Nanobody mutations against a DUF1987 domain-containing protein

Target, a DUF1987 domain-containing protein from Bacteroidota: MEELYIPGSDKTFTFNLKPGYIHIQGCSYPSNASVYFKPAHEWVKKYAEHPETVTILDCDFLCCDSSSARELTDLLHTLMKGINMAGKELKVRWRTDDDEDLLALAETIEERLNLRFEYYK

Starting nanobody, numbered sequentially: QVQLVESGGGLVQAGDSLRLSCAASGRTDSIYFVGWFRQAPGKERERVASIFISEGEIDYADSVKGRFTISRDNAKRTLYLQMNTLKPEDTAVYYCAAYDGYSKAYWGQGTQVTVSS

All structures and binding effects described here were predicted by computation, and none was measured experimentally.

Trial 1 introduced S54L/S103A. In the binder's CDR2 loop, Ser54 hydrogen-bonded to target Asn114, while Ser103 in CDR3 lay against target Leu90 and bonded to its backbone. Predicted affinity was lower than for the starting nanobody, which remained the template, the best design so far. Leu54 touched Asn114 without bonding, and Ala103 made no lasting contact, suggesting that at least one hydroxyl mattered.

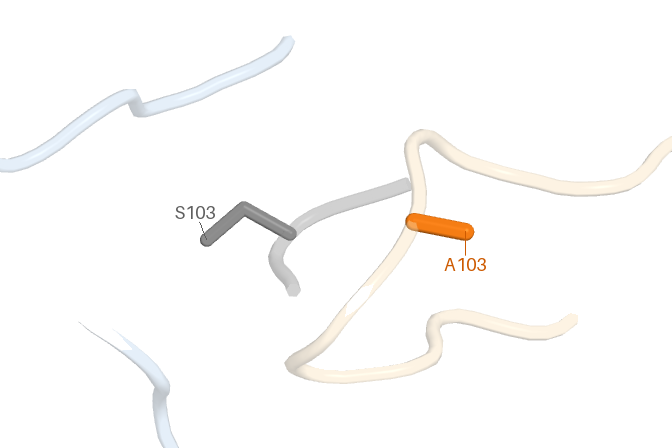
S103A, with the old binder overlaid on the new pose, the old side chain gray and the new orange; target residues, blue elsewhere, are too distant to appear. Each close-up shows one of several predicted models, with close polar atoms joined by dashes; only those that persist from model to model count as bonds in the text.

In trial 2, F52L/G101N/A105I, Phe52 had rested on target Lys81, Asn84 and Met85, Gly101 had paired backbones with target Arg116, and Ala105 had grazed target Glu89. The modelled interface deteriorated. Asn101 added packing against Arg116, and Ile105 against target Gly87 and Glu89, but Leu52 disengaged. Losing the aromatic ring on the target helix may have outweighed those gains.

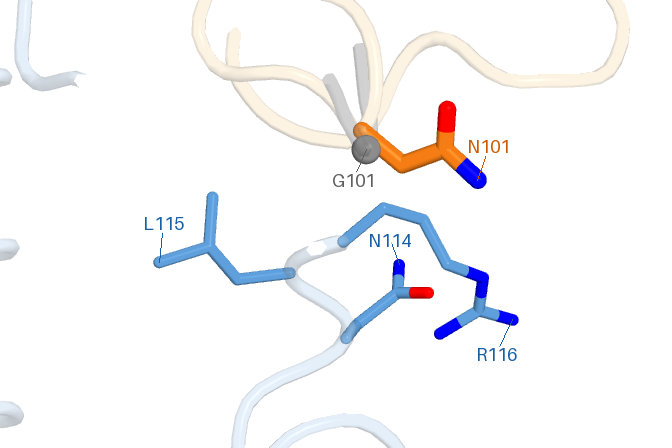
G101N beside target Asn114, Leu115 and Arg116.

Trial 3 tested F33A/S50G/Y99K. Phe33 in CDR1 covered target Asn84 and Met85, and framework Ser50 brushed Met85. Tyr99 in CDR3 contacted target Asn84, Gly87 and Lys88, bonding to the backbone of the latter two. The mutations were predicted to weaken binding greatly. No reliable binding arrangement emerged, possibly because both aromatic rings were gone.

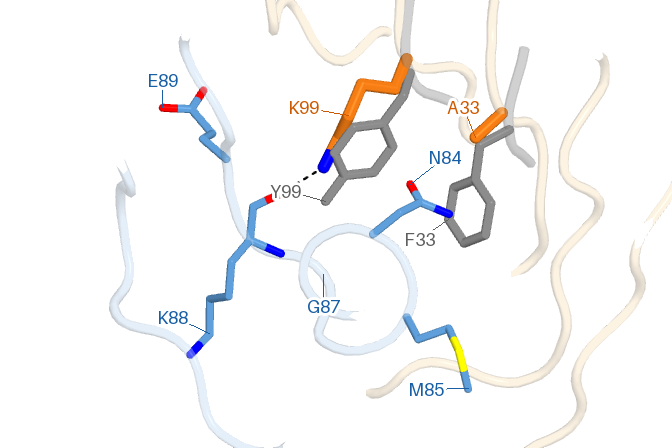
Y99K/F33A with target Asn84, Met85, Gly87 and Lys88.

Trial 4, G101N/Y102F, changed neighbouring CDR3 residues that met target Arg116, Gly101 through its backbone and Tyr102 through packing. Predicted affinity was higher, and this became the template. Asn101 kept the backbone bond and joined Phe102 against Arg116. New hydrogen bonds linked binder Ser103 to target Asn84 and the binder's Ala105 backbone to target Glu89, suggesting a better-seated loop.

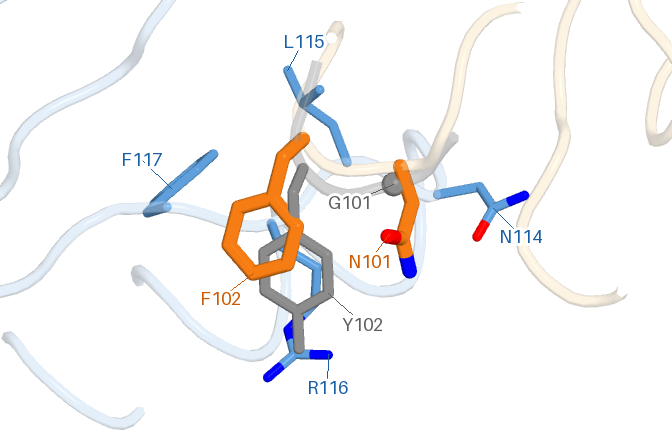
G101N/Y102F beside target Asn114 through Phe117.

Trial 5 made Y32T/F52L/N101Y. Tyr32 in CDR1 hydrogen-bonded to target Asn84, Phe52 covered the target helix, and Asn101 engaged target Arg116. This combination was expected to hurt binding. Thr32 met target Asn114 instead, and Tyr101 preserved the Arg116 contacts. Leu52 only skimmed target His77, again pointing to lost helix packing.

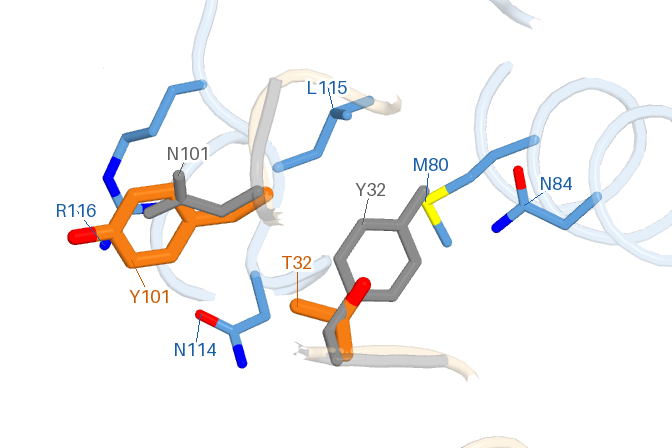
N101Y/Y32T with target Met80, Asn84, Asn114 and Arg116.

Trial 6, Y32L/Y99E/K104T, replaced both tyrosines touching target Asn84, along with Lys104, which grazed target Glu89. It was predicted to destabilize the complex. Leu32 contacted target Asn114, and Thr104 bonded to target Lys91. Glu99 kept the bond to target Lys88 but lost Gly87, perhaps because a carboxylate covers this turn less well than a ring.

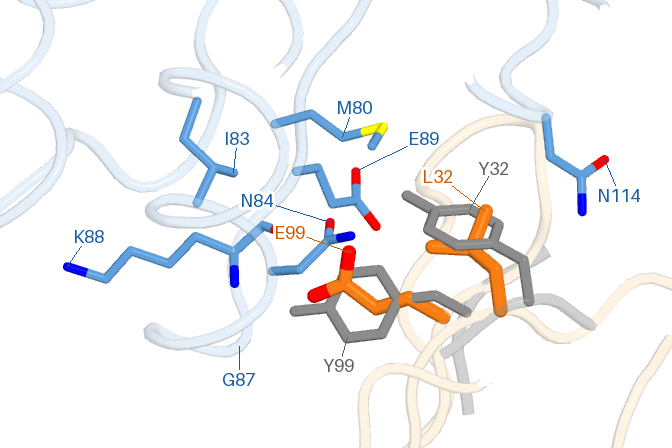
Y99E/Y32L with target Asn84, Gly87, Lys88 and Asn114.

In trial 7, F52L/K104R altered Phe52 on the target helix and Lys104 at the edge of target Glu89. Predicted affinity was much lower. Arg104 remained as peripheral as the lysine, whereas Leu52 held no stable contact, making the missing phenyl ring the likelier cause.

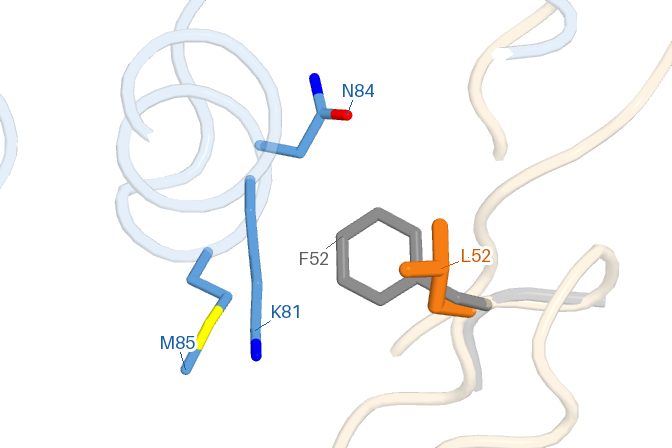
F52L beside target Lys81, Asn84 and Met85.

Trial 8 applied Y32E/D59G/Y99R. Tyr32 bonded to target Asn84, Asp59 in CDR2 touched target Met85, and Tyr99 lay over the target's Gly87–Lys88 turn. The modelled interface deteriorated sharply. Glu32 bonded to target Asn114, and Arg99 retained the bonds to the turn, but neither Gly59 nor binder Phe33 still packed against Met85. Uncovering that hydrophobic side chain may have been costly, as may losing the hydrogen bonds gained in trial 4.

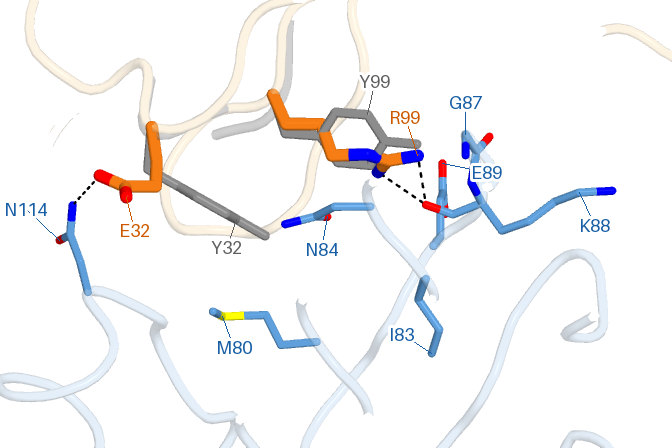
Y99R/Y32E with target Asn84, Gly87, Lys88 and Asn114.

Trial 9, N101M/F102W/S103V, changed Asn101 and Phe102 beside target Arg116, and Ser103, which bonded to target Asn84 and Leu90. Binding was predicted to weaken substantially. Met101 and Trp102 stayed on Arg116, while Val103 packed against target Glu89, Leu90 and Leu115. Valine has no hydroxyl, and its packing probably failed to replace the serine's hydrogen bonds.

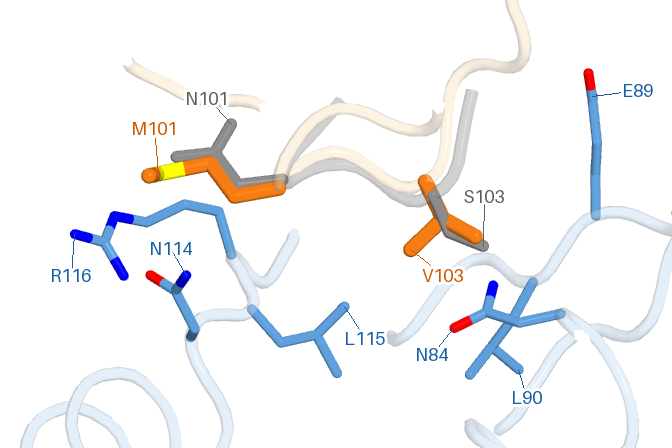
S103V/N101M with target Asn84, Glu89, Leu90 and Arg116.

Trial 10 placed N101W/F102L/S103P in the same segment facing target Arg116, Asn84 and Leu90. The set was predicted to destabilize the complex severely. The binder could not be placed with confidence, so no contacts explained the result, although proline both removes the hydroxyl and constrains the backbone.

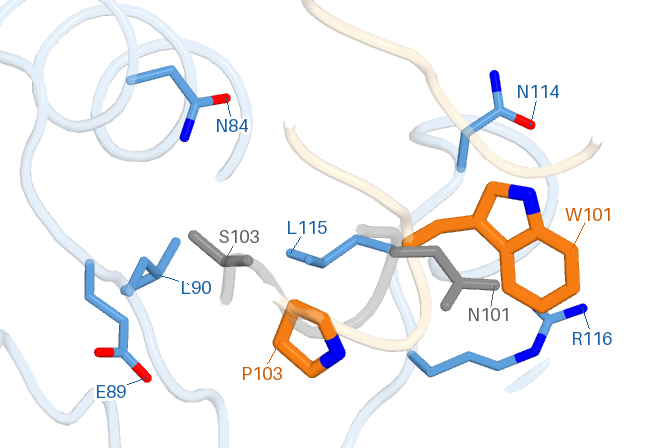
N101W/S103P with target Asn84, Leu90, Asn114 and Arg116.

In trial 11, Y32F/F33L/Y99L changed binder residues clustered around target Asn84, with Phe33 also reaching target Met85 and Tyr99 the adjoining turn. Predicted affinity fell steeply. No dependable complex was obtained; as in trial 3, removing the rings at binder positions 33 and 99 was a plausible cause.

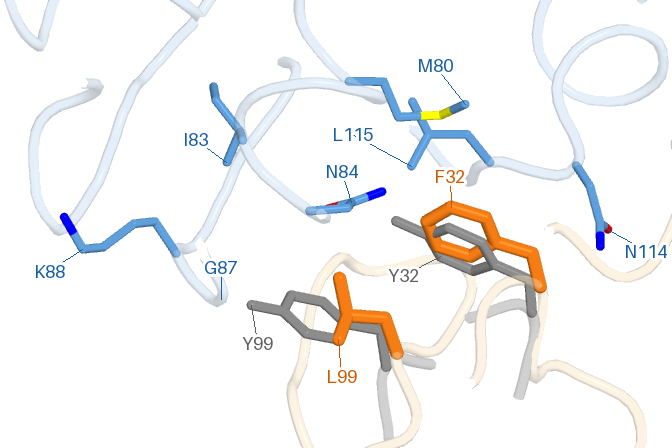
Y32F/Y99L with target Met80, Asn84, Gly87 and Lys88.

Trial 12, F52A/Y99A, substituted Phe52 on the target helix and Tyr99 on the turn after it. The pair was expected to hurt binding considerably. The binder's position became uncertain, presumably because methyl groups could not fill the space left by the rings.

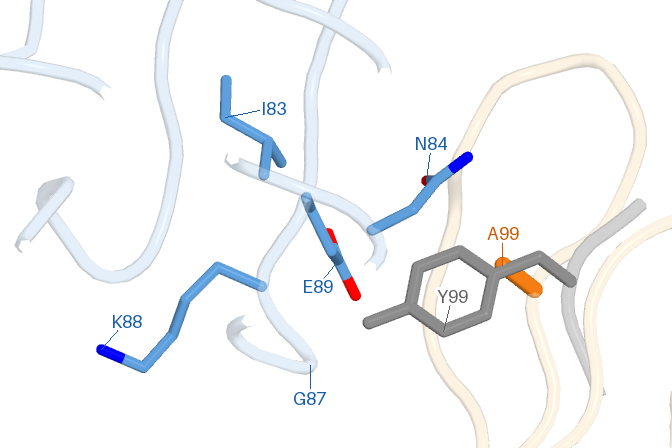
Y99A beside target Ile83, Asn84, Gly87 and Lys88.

Trial 13 tested F52E/N101Q/F102V, at Phe52 on the target helix and at Asn101 and Phe102 on target Arg116. The modelled interface deteriorated markedly. Gln101 maintained the backbone bond, but Glu52 only brushed target His77 and Met80, and Val102 scarcely reached target Leu90 and Arg116. Reduced aromatic packing at both sites probably contributed.

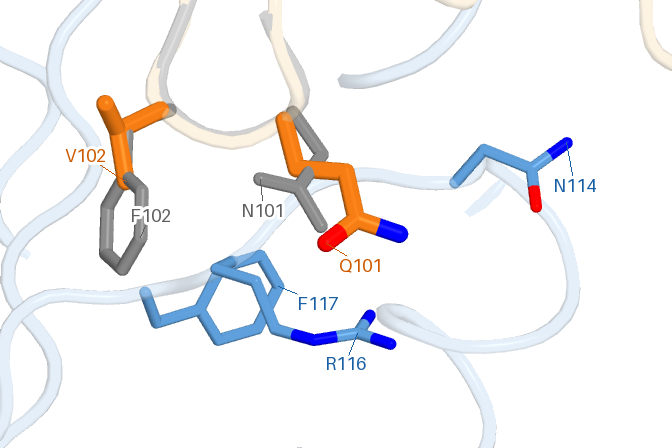
N101Q/F102V beside target Asn114, Arg116 and Phe117.

Trial 14 introduced Y32L/Y99H/A105I. Tyr32 bonded to target Asn84, Tyr99 covered the target turn, and Ala105 touched and bonded to target Glu89. The mutations were predicted to stabilize the complex and were carried forward. Leu32 shifted to target Asn114, while His99 kept contact with target Asn84 and Gly87 and the bond to Lys88. Ile105 added packing on Gly87, and binder Phe37 reached target Ala86. Y32L and A105I had each appeared in an unfavorable combination, so the gain may have depended on pairing them with a compact, polar ring at position 99.

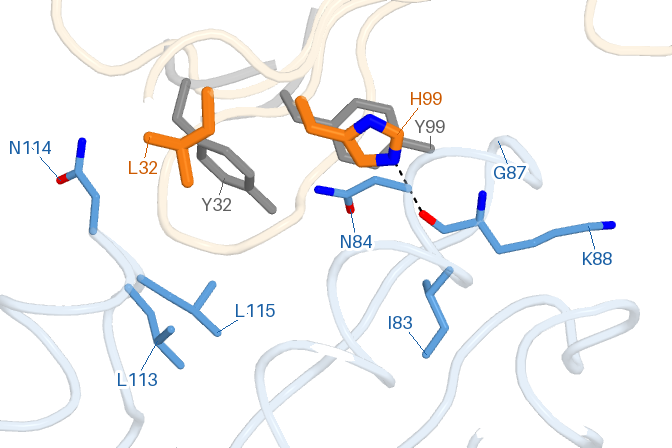
Y99H/Y32L with target Asn84, Gly87, Lys88 and Asn114.

In trial 15, F33L/E55S/F102L, Phe33 had covered target Asn84 and Met85, and Phe102 target Arg116. Glu55 in CDR2 had formed a hydrogen bond to target His77 and a salt bridge to target Lys81. Predicted affinity was far below the template's. Leu102 still touched Arg116, but Leu33 lost Met85 and Ser55 disengaged, suggesting both hydrophobic and electrostatic costs.

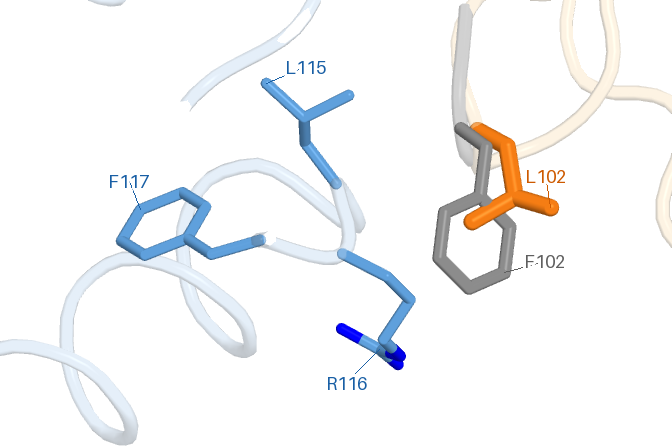
F102L beside target Leu115, Arg116 and Phe117.

Trial 16, L32T/F102W/K104R, changed Leu32 on target Asn114, Phe102 on target Arg116 and Lys104 near target Glu89. The modelled interface improved, giving a new template. Thr32 and Arg104 behaved like their predecessors, while Trp102 extended across Arg116 to target Phe117. The broader ring was a plausible source of the gain, which came despite binder Ser103 losing its bond to target Asn84. In trial 9, the accompanying mutations may have masked any benefit from tryptophan.

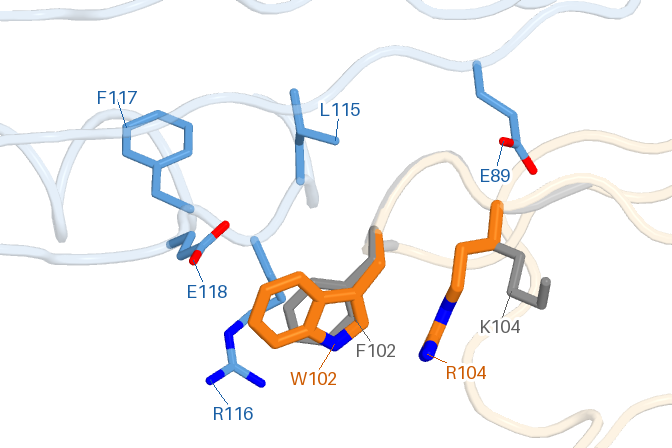
F102W/K104R with target Glu89, Arg116 and Phe117.

Trial 17 made N101G/W102R/R104Y. Asn101 and Trp102 lay against target Arg116, the tryptophan also reached target Phe117, and Arg104 grazed target Glu89. These mutations were predicted to weaken binding greatly. Gly101 kept only the backbone bond, and Tyr104 stayed marginal. Arg102 lost Phe117 and brought a positive charge close to Arg116, probably adding repulsion to the reduced packing.

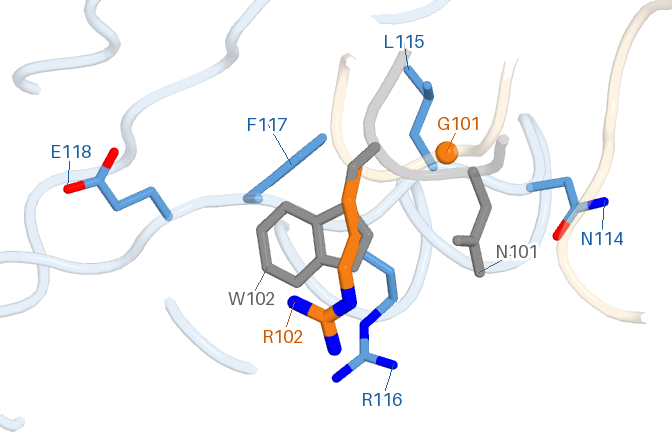
W102R/N101G beside target Asn114 through Glu118.

In trial 18, T32A/D59Y/W102V replaced Thr32 on target Asn114, Asp59 on target Met85, and Trp102 on target Arg116 and Phe117. A large drop in predicted affinity followed. Tyr59 retained Met85, but Ala32 and Val102 made only glancing contacts. As in trial 13, valine appeared too short to cover Arg116.

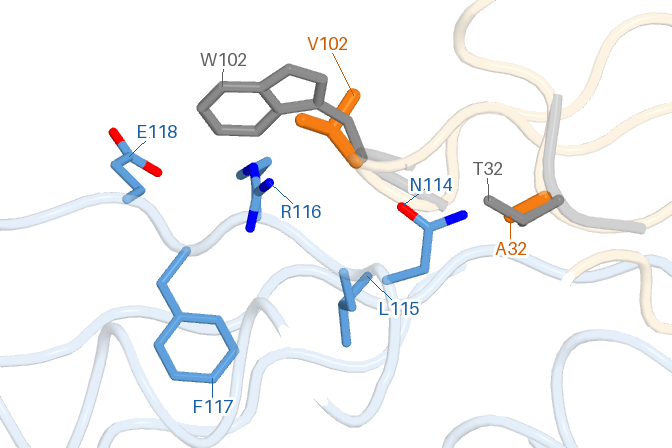
W102V/T32A with target Asn114, Arg116 and Phe117.

Trial 19 applied T32Y/F33N/N101I, where Thr32 touched target Asn114, Phe33 covered target Asn84 and Met85, and Asn101 engaged target Arg116. The set was predicted to destabilize the complex strongly. Tyr32 regained its bond to Asn84 and Ile101 preserved the backbone pairing, but Asn33 left Met85 and hardly reached Asn84. Binder His99 also lost target Gly87. Removing the ring at position 33 seemed the likeliest explanation.

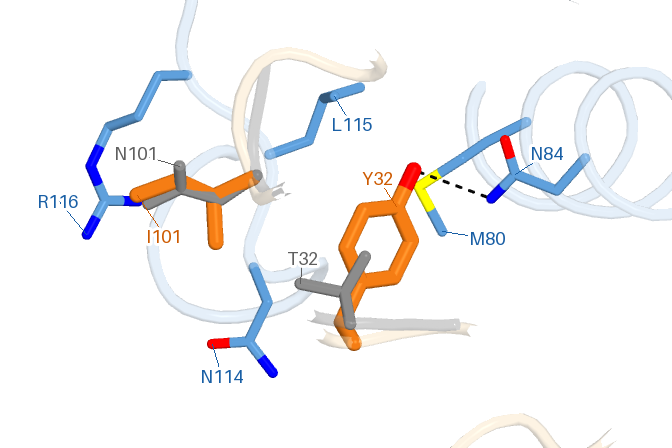
N101I/T32Y with target Met80, Asn84, Asn114 and Arg116.

The best design came from trial 16 and carried Y32T/Y99H/G101N/Y102W/K104R/A105I. Its predicted affinity was much higher than the starting nanobody's, and its interface was modelled with confidence.

Final sequence: QVQLVESGGGLVQAGDSLRLSCAASGRTDSITFVGWFRQAPGKERERVASIFISEGEIDYADSVKGRFTISRDNAKRTLYLQMNTLKPEDTAVYYCAAHDNWSRIYWGQGTQVTVSS

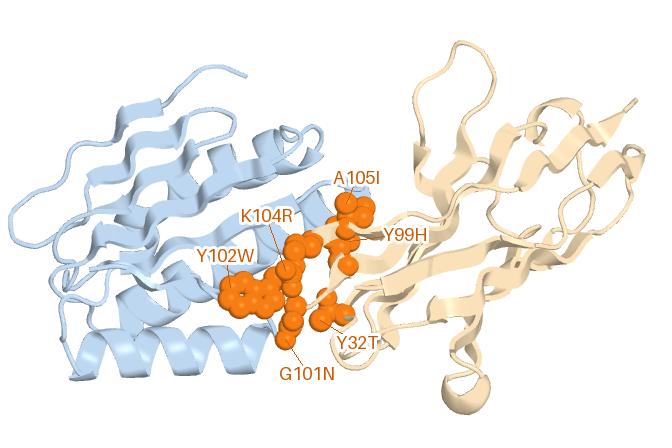
The final complex, with the target pale blue, the binder pale orange and side chains that differ from the start as orange spheres.

Because mutations were always combined, preferences at single positions remained inferences. The predictions favored aromatic cover of target Asn84 and Met85 by binder Phe33 and Phe52, with binder Phe37, Arg47 and Asp59 also surrounding the methionine. The binder's acidic Glu55 and Glu57 complemented target His77 and Lys81. Over target Gly87 to Glu89, the favored arrangement was a ring capable of hydrogen bonding at binder position 99, histidine in the best design, supported by Ile105 and Trp107.

Elsewhere in CDR3, the predictions favored Asn101 pairing backbones with target Arg116, a large aromatic at 102 spanning target Arg116 and Phe117, and Ser103 bonding to the backbone of target Leu90. Binder position 32 accepted tyrosine, leucine or threonine, and 104 lysine or arginine. The mutations to avoid, seen only in designs with lower predicted affinity, were those that removed the ring at binder position 33, 52, 99 or 102, replaced Ser103 with a nonpolar residue, or set a positive charge against target Arg116.